Side-chain changes in a nanobody against a cyanobacterial helix-turn-helix protein

The starting design is a nanobody that sits against the helices and adjoining loops of its target, a helix-turn-helix protein from Cyanobacteriota, mainly through CDR2 and CDR3. All structures and outcomes here are computed predictions, untested by experiment.

Target: MSRKDRRQEGDSPLEDLRLARTELTQDEFCVMIGIPRATYQRWIKGQTDAKPTIKQLKALARLLKIERIDDLPDDFGPRDRSHSQEEVE

Starting nanobody: QVQLQESGGGLVQPGGSLRLSCAASGFTISDYAMGWFRQAPGKEREFVAASIGFPDMTNYADSVKGRFTISTDNAKNTVYLQMNSLNSGDTAVYYCAALPVSPSRSSSAPLRFYWGQGTQVTVSS

Co-folded model of the target and the binder:
Amino acid sequence: MSRKDRRQEGDSPLEDLRLARTELTQDEFCVMIGIPRATYQRWIKGQTDAKPTIKQLKALARLLKIERIDDLPDDFGPRDRSHSQEEVE
Amino acid sequence: QVQLQESGGGLVQPGGSLRLSCAASGFTISDYAMGWFRQAPGKEREFVAASIGFPDMTNYADSVKGRFTISTDNAKNTVYLQMNSLNSGDTAVYYCAALPVSPSRSSSAPLRFYWGQGTQVTVSS
């Protein structure tokens, strides 16, 4: 809460886990798992589908203390994409 | 109490090699993600290398790939950074860093870095 540089970007289950289970910034999180920050941002904003390598997924699971594959989010992008596009009117 | 002590820094010529050591106490390094960061005068601290605790689970900054190797010796509870082909851009204070990933911390305690005091590496011709 007190770390304003830990901004939430969108409604992403992956961002939720980073913020809930670490005090790491996006930069710090990304260097430890081996994902460029720009790629991470595209995933959580839904601009591209997340396609981590097996190594990246193992690192992510270790840092987030995810012990079972079934505990991984099925989608790293925002949950409410279609609502945002349809609220023009 | 988590404590990290770096050693092995010094003065080296361009093209030379150094191996940094980080002795850990108060925790078992296999329960932690271990990393190296560096900070040159007037610059922000930057990532160098990390080991996430499995074999082949290492990440490197692009500027050091192929030249630097992070490794561990669990019997000595020590993390190393082998630095080869050093150049002037590698001059910095090097910091060991640790992130607690132990399952025994199943409560909501968040991950944050624990830092050593640093060791100076100077590459000069």

Numbering is sequential along each chain, not by an antibody scheme. The binder's A50, I52, L99 and F113 gather around target M32, while its L111 backbone hydrogen-bonds to that of target R21 and E23. Each mutant is compared with the parent, the leading design at that point.

D31S/V101S/L111F changes three binder residues. D31 grazes target R62, V101 rests on target R62 and L63, and L111 lies against target T22 and L63. This mutant's predicted binding is far weaker than the parent's. It has no reliable pose, and the three effects cannot be separated.

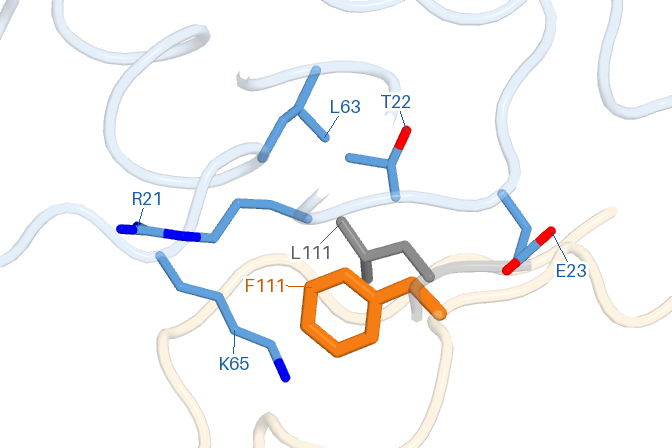
L111F near target R21, T22, E23, L63 and K65, with the old side chain gray, the new one orange and target residues blue. The close-ups each come from a single predicted structure, whose polar contacts are dashed; some don't hold up in repeat predictions, and the text doesn't count them.

R105Y replaces a CDR3 arginine that brushes target K65. Put simply, the binder is predicted to stick about as tightly as before. Tyrosine also just brushes K65, suggesting that neither side chain contributes much, and the change is dropped.

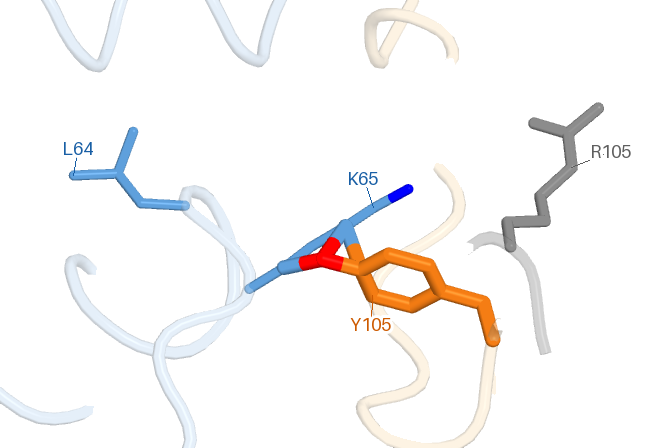
R105Y beside target L64 and K65.

Y32N shrinks a CDR1 residue at the fringe of target R62. The change raises predicted affinity, and the mutant becomes the parent. Asparagine stays peripheral, but binder D31 gains a backbone hydrogen bond to target R62 and binder L99 reaches target L63. The binder's I52 loses its side-chain contact with R62, and its R112 loses a salt bridge to target E23. Removing the ring may let neighboring loops settle differently.

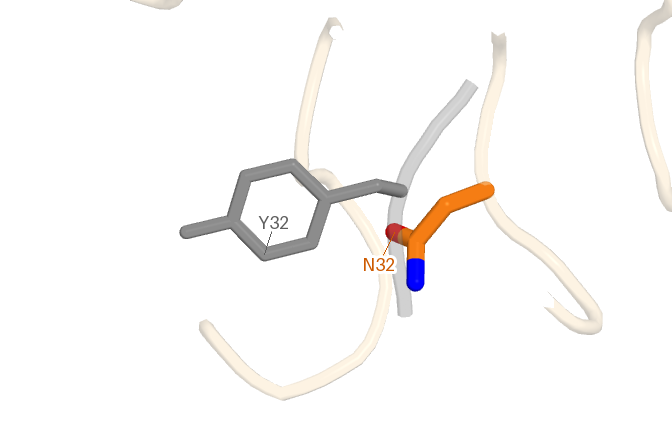
Y32N, with no target residue close enough to draw.

A109G removes a CDR3 methyl group with no lasting target contact. It appears inconsequential for predicted binding. Glycine makes no contact either, and the parent stands.

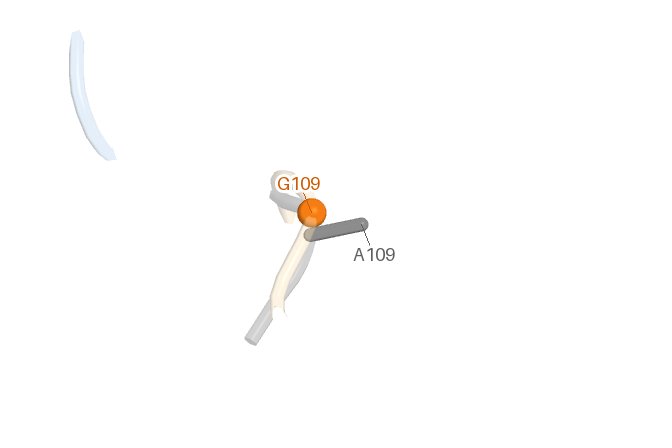
A109G, with no target residue within drawing range.

Consider P55D, at a CDR2 proline that has no consistent hold on the target. Predicted affinity is sharply lowered, and the pose becomes uncertain. Target K55 and K58 are nearby, yet an acid does not help. The contacts give no explanation, though aspartate may be costly to shield from water here.

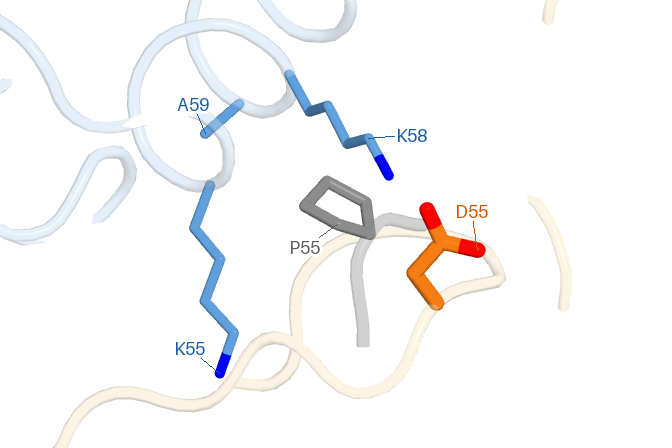
P55D near target K55, K58 and A59.

N59R/S104A/F113I alters both CDR2 and CDR3. Binder N59 hydrogen-bonds to the backbone of target M32 and touches target G34, S104 is free of the target, and F113 covers target L24, E28 and M32. Against the parent, this mutant is predicted to bind far more weakly. No dependable pose emerges, and either altered contact could be responsible.

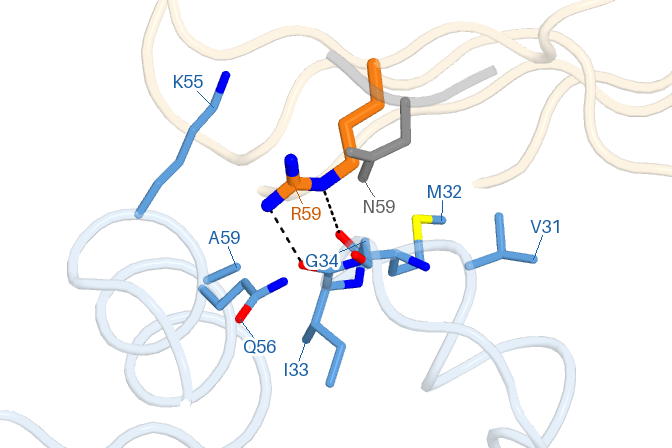
N59R among target V31, M32, I33, G34, K55, Q56 and A59.

F54Y/N59E/P110I changes that same asparagine, along with binder F54, which skims target R62, and P110, which leans on target T22. Computed binding is much weaker than the parent's, with no settled pose. Glutamate cannot donate asparagine's side-chain hydrogen bond, a possible cause that this triple change does not isolate.

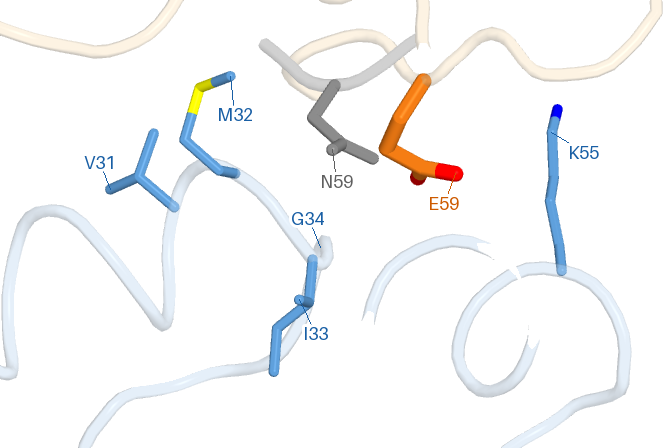
N59E near target V31, M32, I33, G34 and K55.

V101D puts an acid where the CDR3 valine meets target R62 and L63. The binder is expected to stick more tightly, so this mutant is the new parent. Aspartate gives up those contacts and only grazes target K65. No salt bridge appears in this model, but negative charge plausibly suits the basic surroundings.

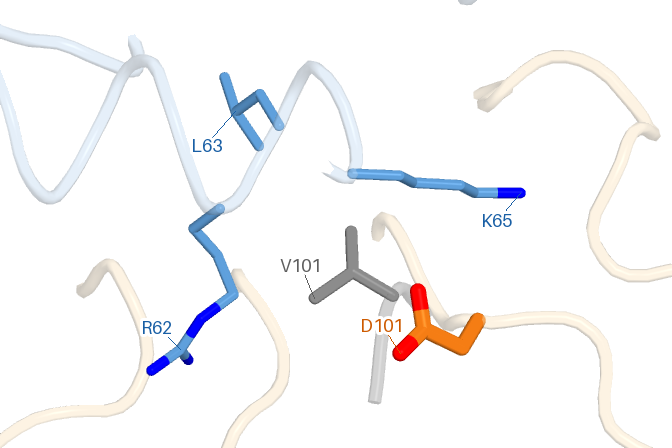
V101D with target R62, L63 and K65.

G53E adds an acid in CDR2, where glycine lies at the edge of target R62. This change lowers predicted affinity. Glutamate does form a salt bridge with R62, and binder I52 reaches target L63, but I52 loses its backbone hydrogen bond to R62. The loop may need glycine's small size or flexibility more than a new charge pair.

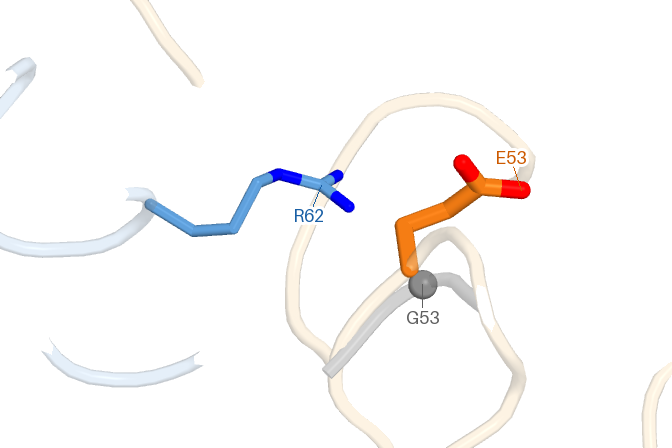
G53E beside target R62.

F113A removes the CDR3 ring that lies across target L24, E28 and M32. It appears highly detrimental to predicted binding. Alanine scarcely reaches L24, and binder I52 slips off target A59. The ring probably supplies buried surface that a methyl group cannot replace.

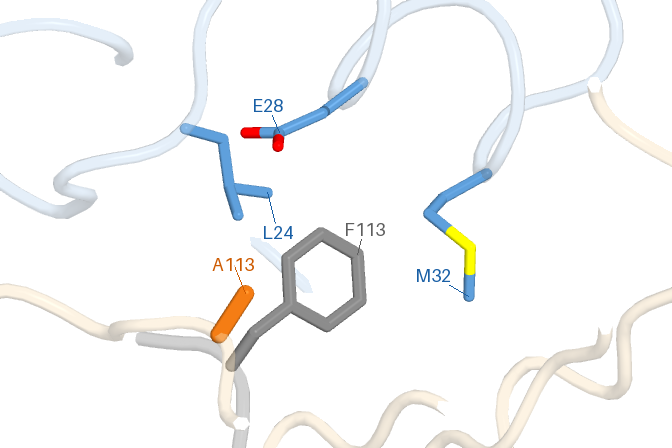
F113A facing target L24, E28 and M32.

Take R112Y, at a CDR3 arginine lying along target E23. Modelled affinity falls steeply relative to the parent. Tyrosine still touches E23, while binder N59 loses contact with target G34. Positive charge beside the glutamate may matter even without a salt bridge.

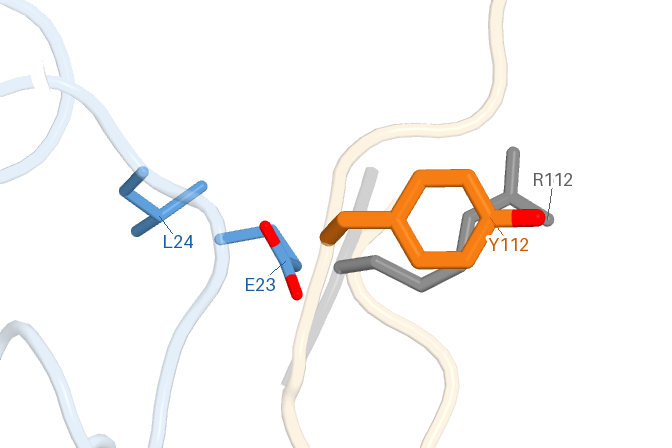
R112Y next to target E23 and L24.

N32I revisits the CDR1 position bordering target R62. Mutant and parent are predicted to bind about equally, so asparagine stays. Isoleucine is just as peripheral, suggesting that the earlier gain comes from losing tyrosine and not from asparagine's polarity.

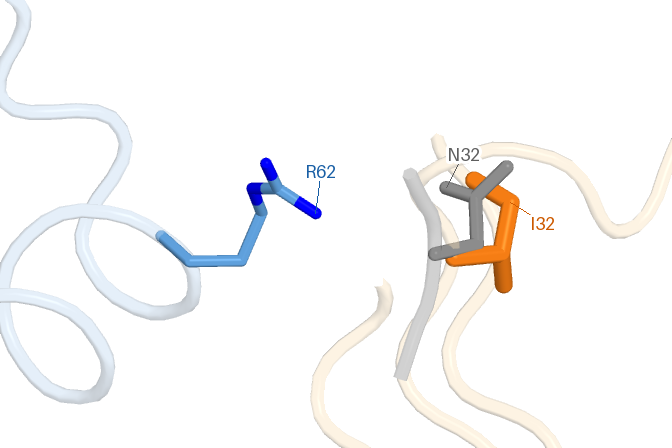
N32I near target R62.

L99F enlarges a CDR3 leucine nestled against target L24 and M32. The mutant's predicted binding is far below the parent's. Its pose is unreliable, perhaps because a rigid ring cannot fit the space that leucine fills.

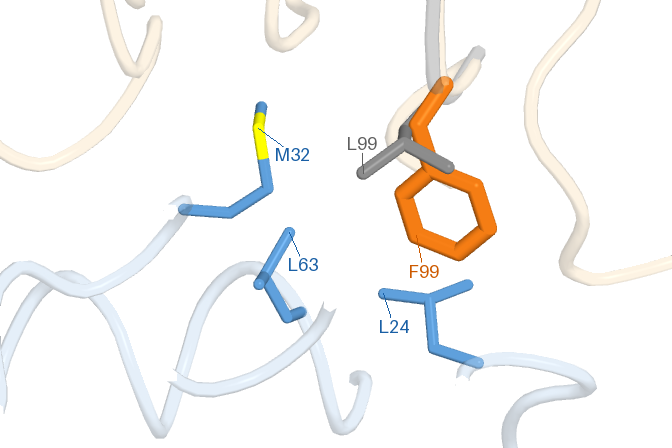
L99F near target L24, M32 and L63, with the mutant overlaid on the parent's pose.

A50M/F54L/F113N changes three contacting residues. Binder A50 touches target M32, F54 now rests on target R62, and F113 spans target L24, E28 and M32. Simply put, the binder is predicted to stick far less tightly. No convincing pose remains. Losing the F113 ring could be enough, as F113A suggests, but the other changes may contribute.

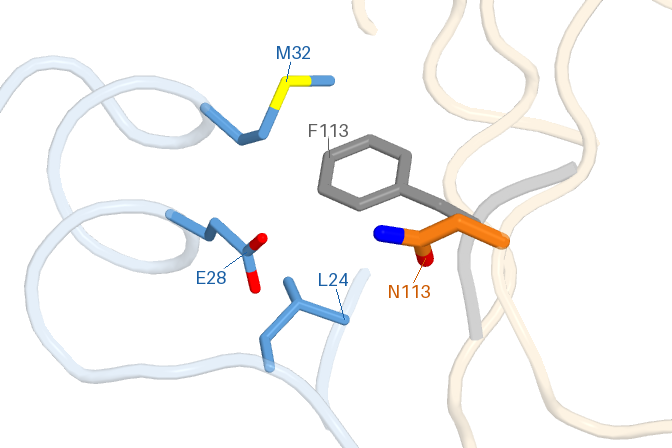
F113N near target L24, E28 and M32, with the mutant overlaid on the parent's pose.

N59S shortens the CDR2 residue that touches target G34 and bonds to the backbone of target M32. The change greatly lowers predicted affinity. Serine bonds to the backbone of target V31 instead and loses G34, although binder P110 gains contact with target E23. With arginine and glutamate also appearing in poorly faring mutants, asparagine's particular length and amide seem to matter.

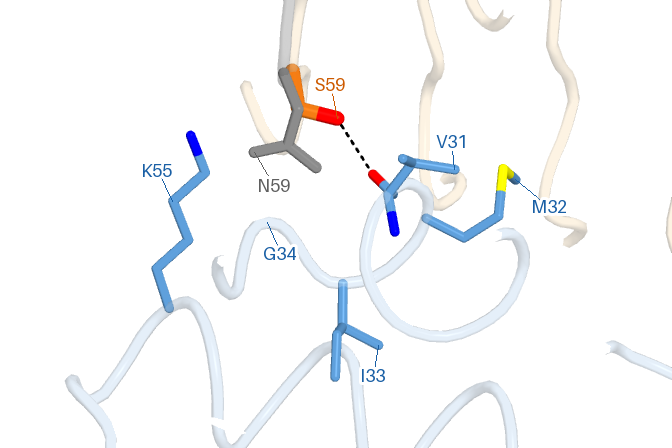
N59S near target V31, M32, I33, G34 and K55.

M34V/P55V/S107I touches all three CDRs. Binder M34 skims target M32, P55 makes no lasting contact, and S107 has a backbone hydrogen bond to target K65. The combination appears beneficial to predicted binding and becomes the parent. V34 remains marginal, V55 lies against target K55 and K58, and I107 against target R21 and K65. Elsewhere in the binder, F54 reaches target A59, D101 forms a salt bridge with target R62, and S102 gains a backbone hydrogen bond to K65, while I52 loses its A59 contact and its bond to R62. The new nonpolar side chains may cover the hydrocarbon stems of lysine and arginine, though no single change can be credited.

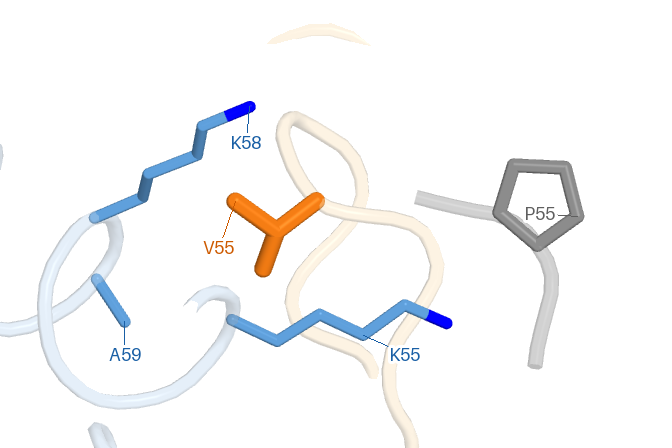
P55V with target K55, K58 and A59, with the parent overlaid on the mutant's pose.

Consider S102Y, at the CDR3 serine whose backbone now bonds to target K65. Predicted affinity is neither appreciably raised nor lowered, and the parent stays. Tyrosine makes no lasting contact, and binder R105 also loses a backbone bond to K65, so these bonds seem dispensable.

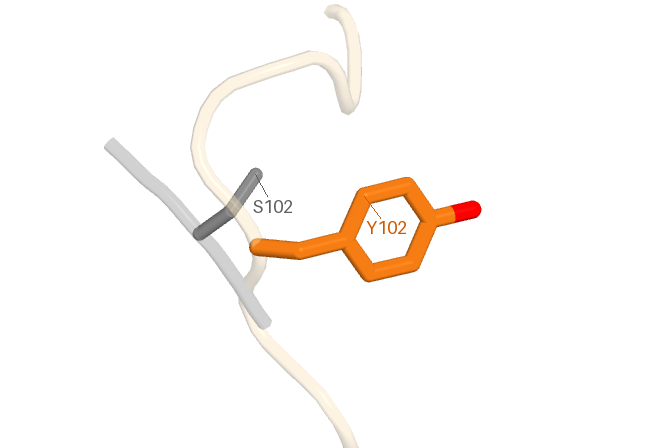
S102Y, with no target residue near enough to draw.

The best design carries Y32N/M34V/P55V/V101D/S107I. It has a confidently modelled interface and is predicted to bind far better than the start.

Its sequence: QVQLQESGGGLVQPGGSLRLSCAASGFTISDNAVGWFRQAPGKEREFVAASIGFVDMTNYADSVKGRFTISTDNAKNTVYLQMNSLNSGDTAVYYCAALPDSPSRSISAPLRFYWGQGTQVTVSS

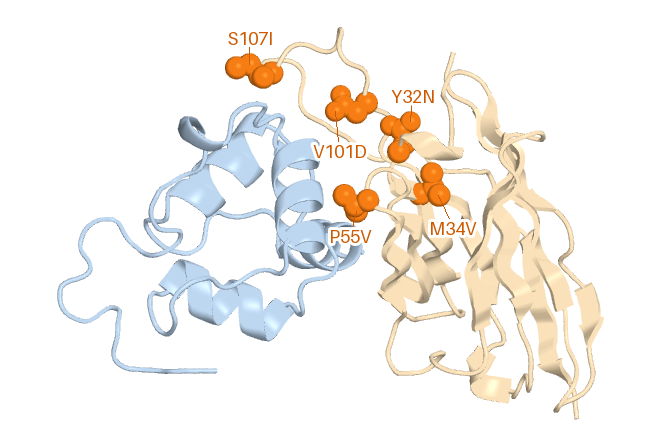
The final complex, with the target pale blue, the binder pale orange and side chains that differ from the start as orange spheres.

The predictions favor a closely fitted hydrophobic center on target L24, M32 and L63, with leucine at binder position 99 and phenylalanine at 113. They also favor keeping binder N59, which in the final model bonds to the backbone of target V31, and binder R112 beside target E23. The backbone pairing of binder L111 persists, although that residue is never changed alone.

Along the target's basic rim, the models prefer aspartate at binder position 101, finally paired with target R62 and K65, and, as part of a joint change, branched nonpolar residues at 55 and 107. Binder position 32 does better with asparagine or isoleucine than with tyrosine, while 102, 105 and 109 tolerate the changes tried. The predictions argue against enlarging binder L99, shrinking F113 or N59, making R112 aromatic, or placing acids at 53 or 55 merely because a positive charge is nearby.